# A nanobody against bacterial ribonuclease H

The starting design is a 119-residue nanobody (VHH) for which modelling finds no reliable position on its target, bacterial ribonuclease H. All structures and binding outcomes here are computed predictions, and none has been checked by experiment.

Target sequence: MGTVIIHTDGGCRGNPGKGAWAAIIHDTTGGMKLEIGGSAPHTTNNKMELLAAIEALARLTEPCAVTLISDSTYLVKGMTEWITGWVRRGWKKSDKKPVENRDLWERLIELSKPHRMSWQWVRGHASNPGNERCDVIVNELMDRAHGSSIVRHERQVQ

Starting nanobody: QVQLQESGGGLVQAGGSLRLSCAASGTLSSIPAIGWYRQAPGKQREWVAGILNSGLAFYADFVKGRFTISRDNAKNTVFLQMNSLKPEDTAVYYCNRWSFPLNRGRGPWGKGTQVTVSS

Here is the predicted structure of the unmutated complex.
Amino acid sequence: MGTVIIHTDGGCRGNPGKGAWAAIIHDTTGGMKLEIGGSAPHTTNNKMELLAAIEALARLTEPCAVTLISDSTYLVKGMTEWITGWVRRGWKKSDKKPVENRDLWERLIELSKPHRMSWQWVRGHASNPGNERCDVIVNELMDRAHGSSIVRHERQVQ
Amino acid sequence: QVQLQESGGGLVQAGGSLRLSCAASGTLSSIPAIGWYRQAPGKQREWVAGILNSGLAFYADFVKGRFTISRDNAKNTVFLQMNSLKPEDTAVYYCNRWSFPLNRGRGPWGKGTQVTVSS
């Protein structure tokens, strides 16, 4: 089983507001890197964090041992701590209200199933080069996006 | 299962060009990623280039700028355009499913197509 590191980031100017997501997919044995990202005209920070992970996992063509690194407590705790309870309780929070972003969580679960996942939290702005690069991409996408336009990023890095 | 078959190899002088074809026996779009690999005598098979179903292309450092991988879904074929060929490019070339982002093939290997570059 191949080994892959994924760095993700999501951001939003206003919450809700203009946002963007980014991910870097890296083969730890071959040096192959792919940067991806996209803007969204009206979204939330949490939606962008989830979407970054979804889009990165969707790029994998075979089951891998994946380490996904994010500064999002929402994403990491959701996948490591909350999901089991949410599914058992029919996607209800402890206060009986519906879990937000259920559609994105369900997509993330489906995409994660083939892989051996390790979800790792890192502190934002704490010298992790991959997450810092994702942050740069997120901000560039938000700077370039205007109105209802959607701007994309896709770049092979050597 | 969709089968992949290589063709287009041959003998060419240094500086010349060849276009290799990887023909799929079925729907090419059902294969998420395809790679080209090569094996010279006495060497291990090595990844040369790959293309995702999205059309995004990747290249090994040693072939960057000289080769272009492309896909034509209507013809169910992936191509490797090889320009500025060097004697060091002499090898049997294979296409196979590509386990993106890993530099390895997945599935049975074909017979390949011989590329010979003379000085």

Residues are numbered sequentially along each chain, without an antibody numbering scheme. Each variant is made from, and compared with, the best design so far, called the baseline.

## CDR2 position 54 and CDR3 position 103

The Ser54→Ala variant, which alters the binder's CDR2, is compared with the starting design, and its predicted binding is judged worse. The mutation removes a hydroxyl group that can form hydrogen bonds. Neither design docks reliably, so contacts cannot explain the decline. Ser54 stays.

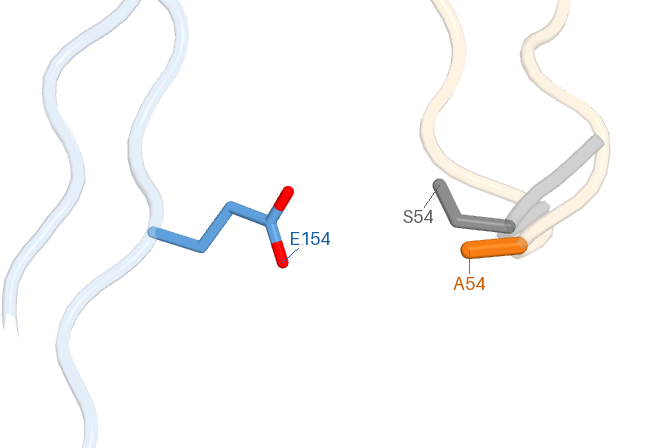
Ser54→Ala with target Glu154; in the close-ups, the old side chain is gray, the new one orange and target residues blue. In every panel, a dashed line is a polar contact in that particular model; the text goes by what most predictions agree on, which may be fewer bonds.

Asn103→Pro in the binder's CDR3 is expected to raise affinity for the target greatly. The nanobody now takes up a defined position, although Pro103 itself only grazes target Asp27. So little contact hardly accounts for the gain. Proline restricts the backbone, and it may hold the loop in a shape that presents its neighbours to the target. Pro103 enters the baseline.

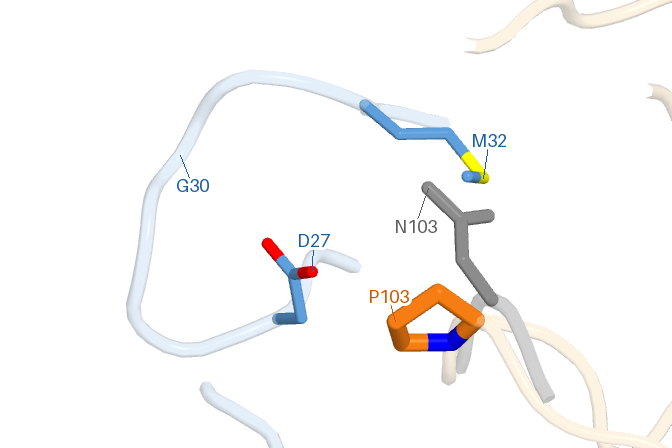
Asn103→Pro with target Asp27, Gly30 and Met32.

## CDR3 positions 100 and 102, with CDR2

Ala57→Val with Leu102→Lys has a predicted consequence for complex formation: a large loss. In the baseline, binder Ala57 brushes target Gln156 and Gln158, while binder Leu102 rests against target Gly2 and Val4. With a branched side chain at one site and a charge at the other, the variant can no longer be placed reliably. This pair alone cannot show which mutation is responsible, and neither is kept.

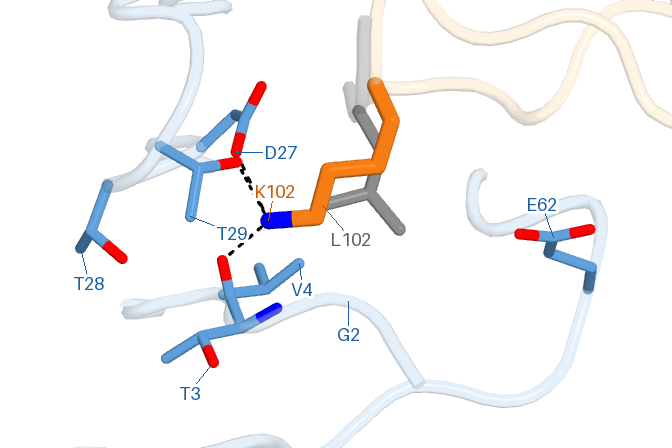
Leu102→Lys with target Gly2, Val4, Asp27 and their neighbours.

The variant combining Ser54→Gly and Leu102→Lys is set against the baseline, and its predicted binding is judged far worse. Glycine removes the side chain of binder Ser54, which hydrogen-bonds to target Glu154, and lysine again replaces the leucine beside target Gly2 and Val4. No dependable binding mode remains. The lysine is common to this loss and the previous one, which makes it a suspect. The baseline stands.

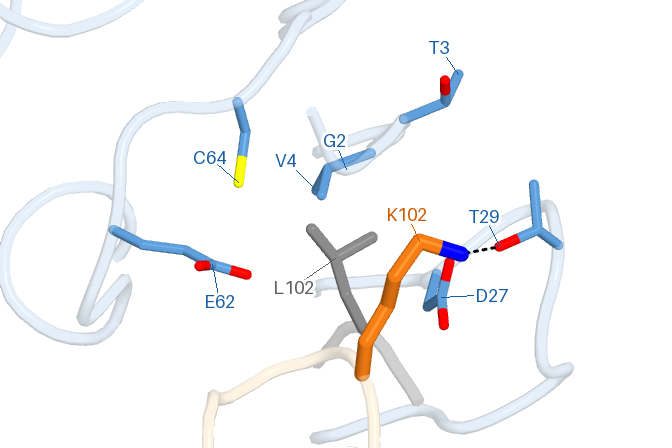
Leu102→Lys among target residues including Gly2, Val4, Asp27 and Cys64.

Ala57→Pro and Phe100→Ile together are expected to lower affinity sharply. Binder Phe100 lays its ring against target Ile25 and Leu34, two hydrophobic strand residues, and has a backbone hydrogen bond to target Thr61. The variant has no settled position. The shorter, branched isoleucine may cover that patch poorly, or proline may distort CDR2, and the two effects cannot be separated. Both mutations are dropped.

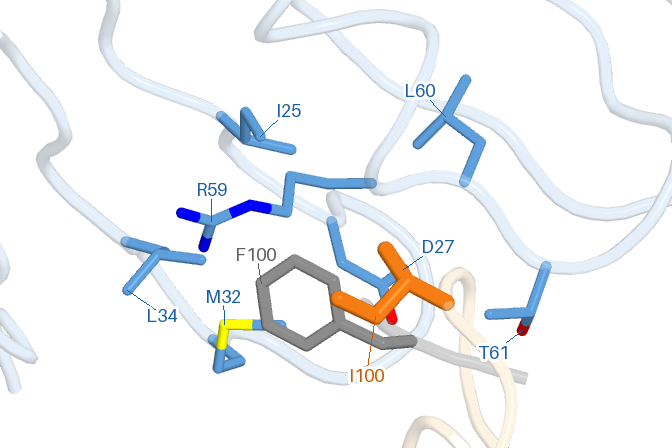
Phe100→Ile with target Ile25, Leu34, Thr61 and surrounding residues.

For Leu102→Lys alone, the predicted consequence for complex formation is a large loss. The leucine's contacts with target Gly2 and Val4 give way to an uncertain placement of the whole nanobody. In this baseline, then, lysine is enough to do the damage seen in the two pairs containing it. Its charge may be poorly accommodated where the leucine sits. Leu102 stays.

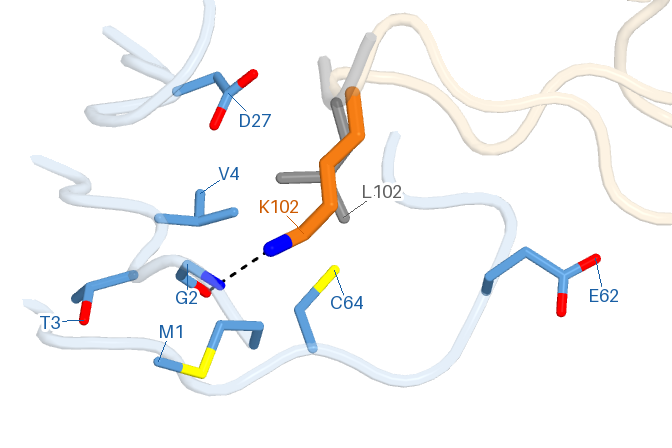
Leu102→Lys with target Met1 through Val4, Asp27, Glu62 and Cys64.

The Phe58→Gly variant is weighed against the baseline, and its predicted binding is judged worse. The binder's ring lies against target Met32, Gln156 and Gln158, whereas glycine only skims the first two. Elsewhere, binder Ala33 gains contact with target Thr61, and binder Leu56 with target Met32 and Leu34. However, binder Ser54 loses its hydrogen bond to target Glu154, and target Glu62 loses both a hydrogen bond from binder Ser99 and a salt bridge with binder Arg104. The new packing apparently does not repay these losses, and the baseline is unchanged.

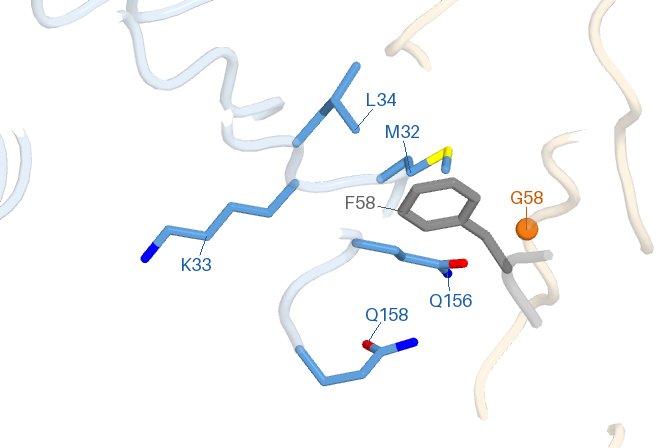
Phe58→Gly with target Met32, Lys33, Leu34, Gln156 and Gln158.

Tyr59→Gln with Leu102→Trp is expected to lower affinity greatly. Binder Tyr59 has a backbone hydrogen bond to target Gln158 in the baseline, but the variant yields no trustworthy complex. Tryptophan may be too bulky for the leucine's place by target Gly2 and Val4, though losing the tyrosine could also matter. Neither mutation is retained.

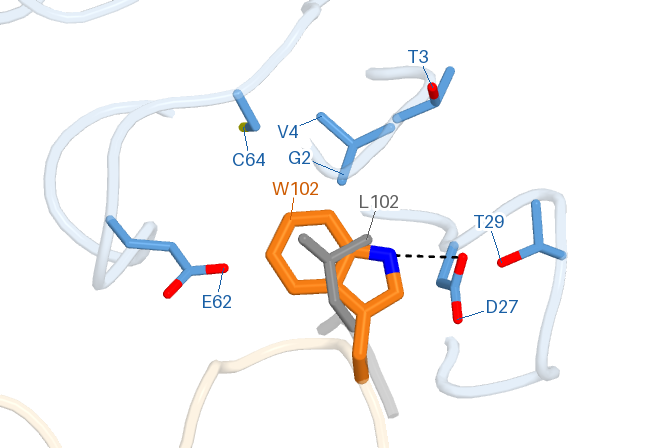
Leu102→Trp with target Gly2, Val4, Asp27 and nearby residues.

For Phe100→Tyr with Leu102→Met, the modelled effect on complex formation is a large loss. Both changes are chemically conservative, yet the nanobody loses its defined position. Tyrosine adds a hydroxyl to the ring facing hydrophobic target Ile25 and Leu34, and methionine puts a more flexible chain beside target Val4. Either could be at fault, and both are discarded.

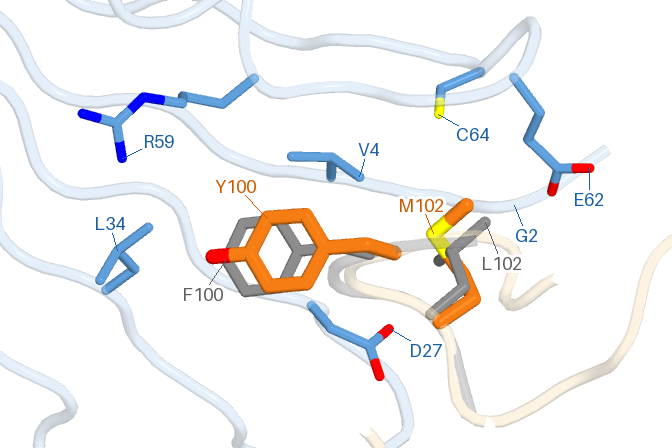
Phe100→Tyr and Leu102→Met with target residues including Val4, Asp27, Leu34 and Arg59.

The variant pairing Phe58→Gly with Leu102→Lys is compared with the baseline, and its predicted binding is judged far better. Where leucine offered only packing, binder Lys102 forms a salt bridge with target Asp27, hydrogen-bonds to the backbone of target Gly2, and lies against target Asp27 and Cys64. Binder Gly58 keeps only faint contact with target Met32 and Gln156. Binder Leu56 gains target Met32 and Leu34, and framework Trp47 reaches target Gly31, although binder Ser54 loses its bond to target Glu154.

Each mutation is unfavorable alone, so the gain belongs to the combination. Removing the ring plausibly lets the nanobody settle differently, bringing the lysine to partners that satisfy its charge. Both mutations join Pro103 in the baseline.

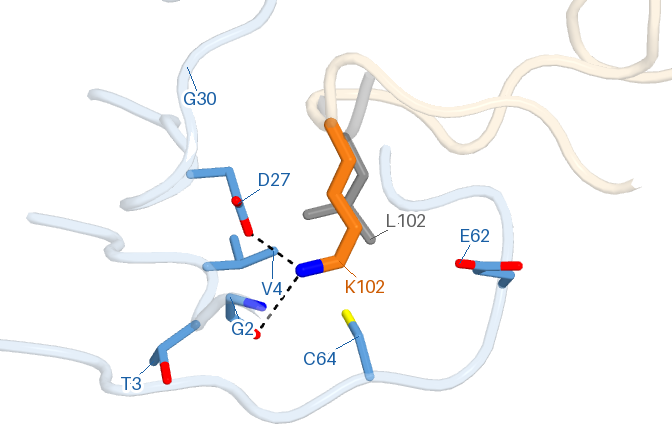
Leu102→Lys with target Gly2, Asp27, Cys64 and adjacent residues.

## CDR2 positions 52 and 57, and CDR3 position 104

Leu52→Val in the binder is expected to lower affinity for the target. Neither side chain makes a lasting target contact, but the variant loses the salt bridge between binder Arg104 and target Glu62. The effect seems indirect, perhaps arising from how CDR2 supports the neighbouring loops. Leu52 stays.

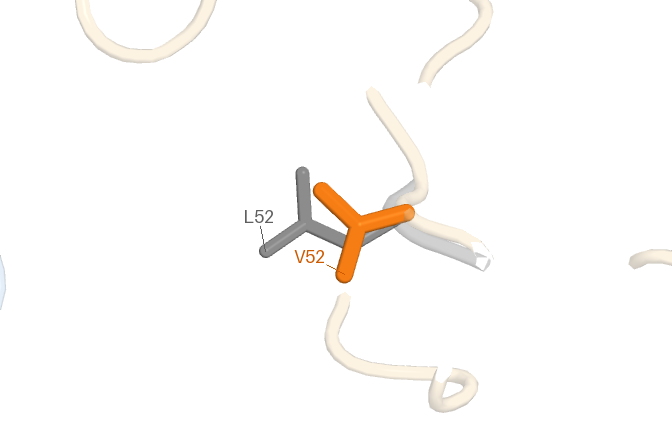
Leu52→Val, with no target residue near enough to be drawn.

For Ala57→Val with Arg104→Thr, the predicted consequence for complex formation is a gain. Binder Val57, like the alanine before it, only brushes target Met32 and Gln156. Binder Thr104 gives up the arginine's salt bridge with target Glu62 and finds no steady partner. The contacts do not explain the improvement, and neither mutation can be credited alone, but that salt bridge is evidently dispensable here. Both are carried into the baseline.

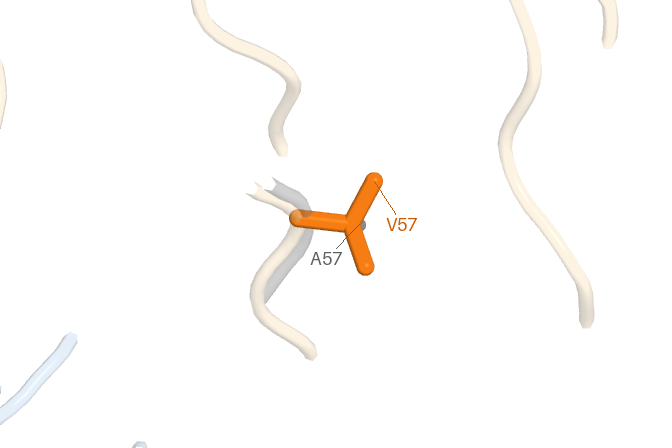
Ala57→Val, with no target residue within drawing distance.

## The surface around target Met32

The Gly58→Asn variant is assessed against the baseline, and its predicted binding is judged far worse. Binder Gly58 lightly touches target Met32 and Gln156, and with asparagine no reliable docking is found. A polar side chain may fit poorly beside the methionine, or this arrangement may depend on glycine's small size and backbone freedom. Gly58 stays.

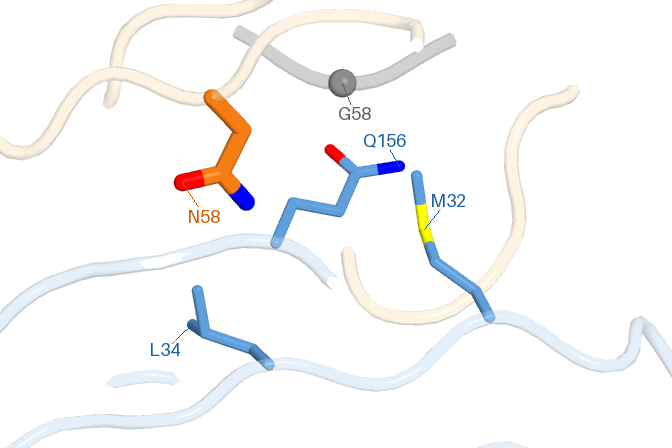
Gly58→Asn with target Met32, Leu34 and Gln156.

Tyr59→Ser with Pro103→Glu is expected to weaken affinity severely. In this baseline, binder Tyr59 has a backbone hydrogen bond to target Gln156, and binder Pro103 nestles against the target loop of Thr29, Gly30 and Gly31. The variant cannot be placed with confidence. Glutamate releases the proline's backbone constraint and may bring negative charge near target Asp27, though the serine's share is unknown. Neither is kept.

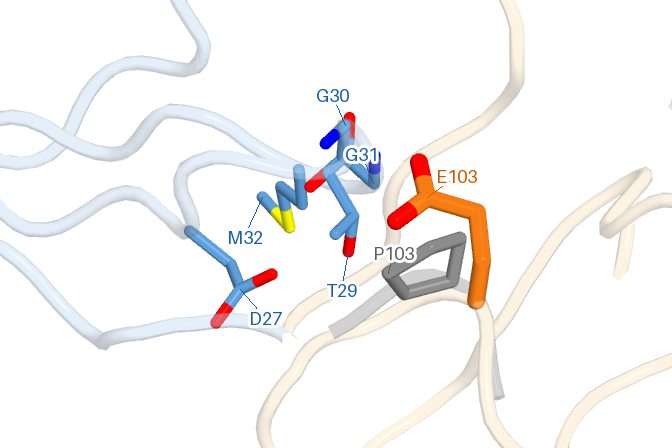
Pro103→Glu, with the variant overlaid on the earlier design's pose, beside target Asp27 and Thr29 through Met32.

For Leu56→Met with Pro103→Val, the computed effect on complex formation is a large loss. Binder Leu56 sits against target Met32, Leu34 and Glu154, and binder Pro103 against the target's Thr29 to Gly31 loop. Both replacements are nonpolar, yet the defined binding mode disappears. This suggests that shape or rigidity matters at one or both sites. The baseline stands.

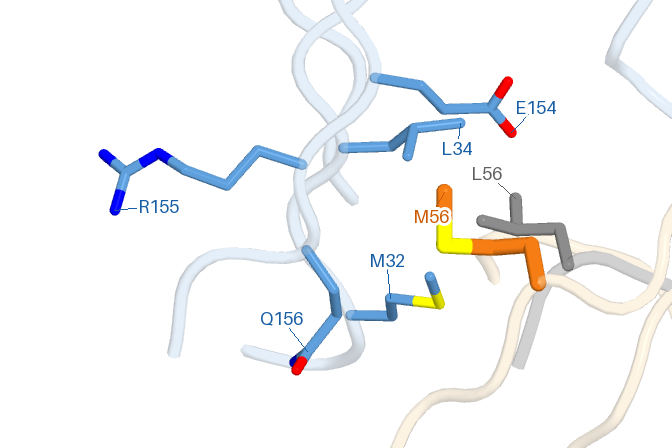
Leu56→Met with target Met32, Leu34, Glu154, Arg155 and Gln156.

The Gly58→Pro variant is set against the baseline, and its predicted binding is judged far worse. Glycine's light contact with target Met32 and Gln156 gives way to no dependable placement. Proline lacks an amide hydrogen and allows few backbone angles, which may disrupt this part of CDR2. It is not adopted.

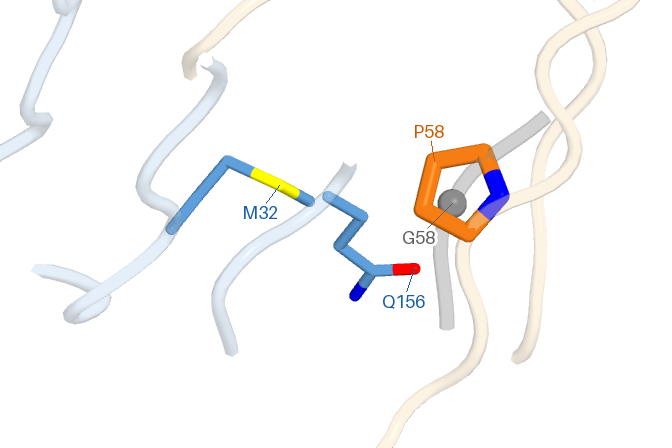
Gly58→Pro with target Met32 and Gln156.

Gly58→Leu in the binder is expected to lower affinity greatly. Leucine makes fuller contact than glycine with target Met32 and Gln156, but binder Leu56 loses target Met32 and binder Trp47 loses target Gly31. In CDR3, Pro101 trades target His26 for target Asp27 and Leu60, and binder Lys102 adds packing against target Gly2. The extra bulk appears to push the interface into a less favorable arrangement despite the new contacts. Gly58 is retained.

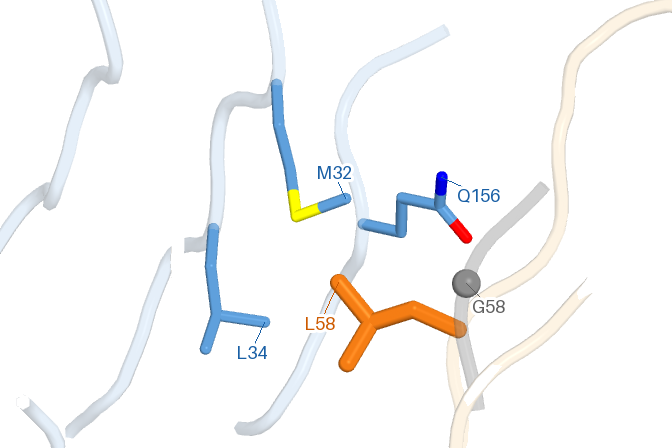
Gly58→Leu with target Met32, Leu34 and Gln156.

## The whole interface

The best design carries Ala57→Val, Phe58→Gly, Leu102→Lys, Asn103→Pro and Arg104→Thr. It is predicted to bind far better than the starting design, and its interface is modelled with confidence.

Final nanobody: QVQLQESGGGLVQAGGSLRLSCAASGTLSSIPAIGWYRQAPGKQREWVAGILNSGLVGYADFVKGRFTISRDNAKNTVFLQMNSLKPEDTAVYYCNRWSFPKPTGRGPWGKGTQVTVSS

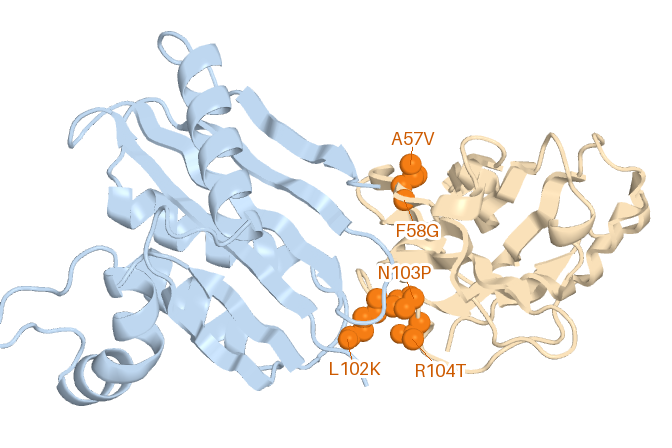
The final complex, with the target pale blue, the binder pale orange and side chains that differ from the start as orange spheres.

The predictions favor an interface led by CDR3. Binder Phe100 spreads an aromatic ring over target Ile25, Met32, Leu34, Arg59 and Leu60. Binder Pro101 meets target Val4, Ile25 and His26 and shares a main-chain hydrogen bond with target Met32. A long, positive side chain at binder position 102 pairs with target Asp27, and a rigid proline at 103 fits the adjacent glycine-rich target loop. Target Thr61 is held by binder Pro32 and Ala33 and by backbone hydrogen bonds with binder Trp98 and Phe100, while target Glu62 takes polar partners in binder Ser99 and Arg106.

Outside CDR3, the predictions favor hydrophobic Trp47 and Leu56 around target Met32, a backbone hydrogen bond from binder Tyr59 to target Gln156, and glycine at binder position 58. They disfavor asparagine, proline or leucine at 58, valine at 52, and the tested pairs that replace Phe100 or Pro103. Gly58 and Lys102 are favored as a unit, since either introduced without the other is predicted to weaken binding.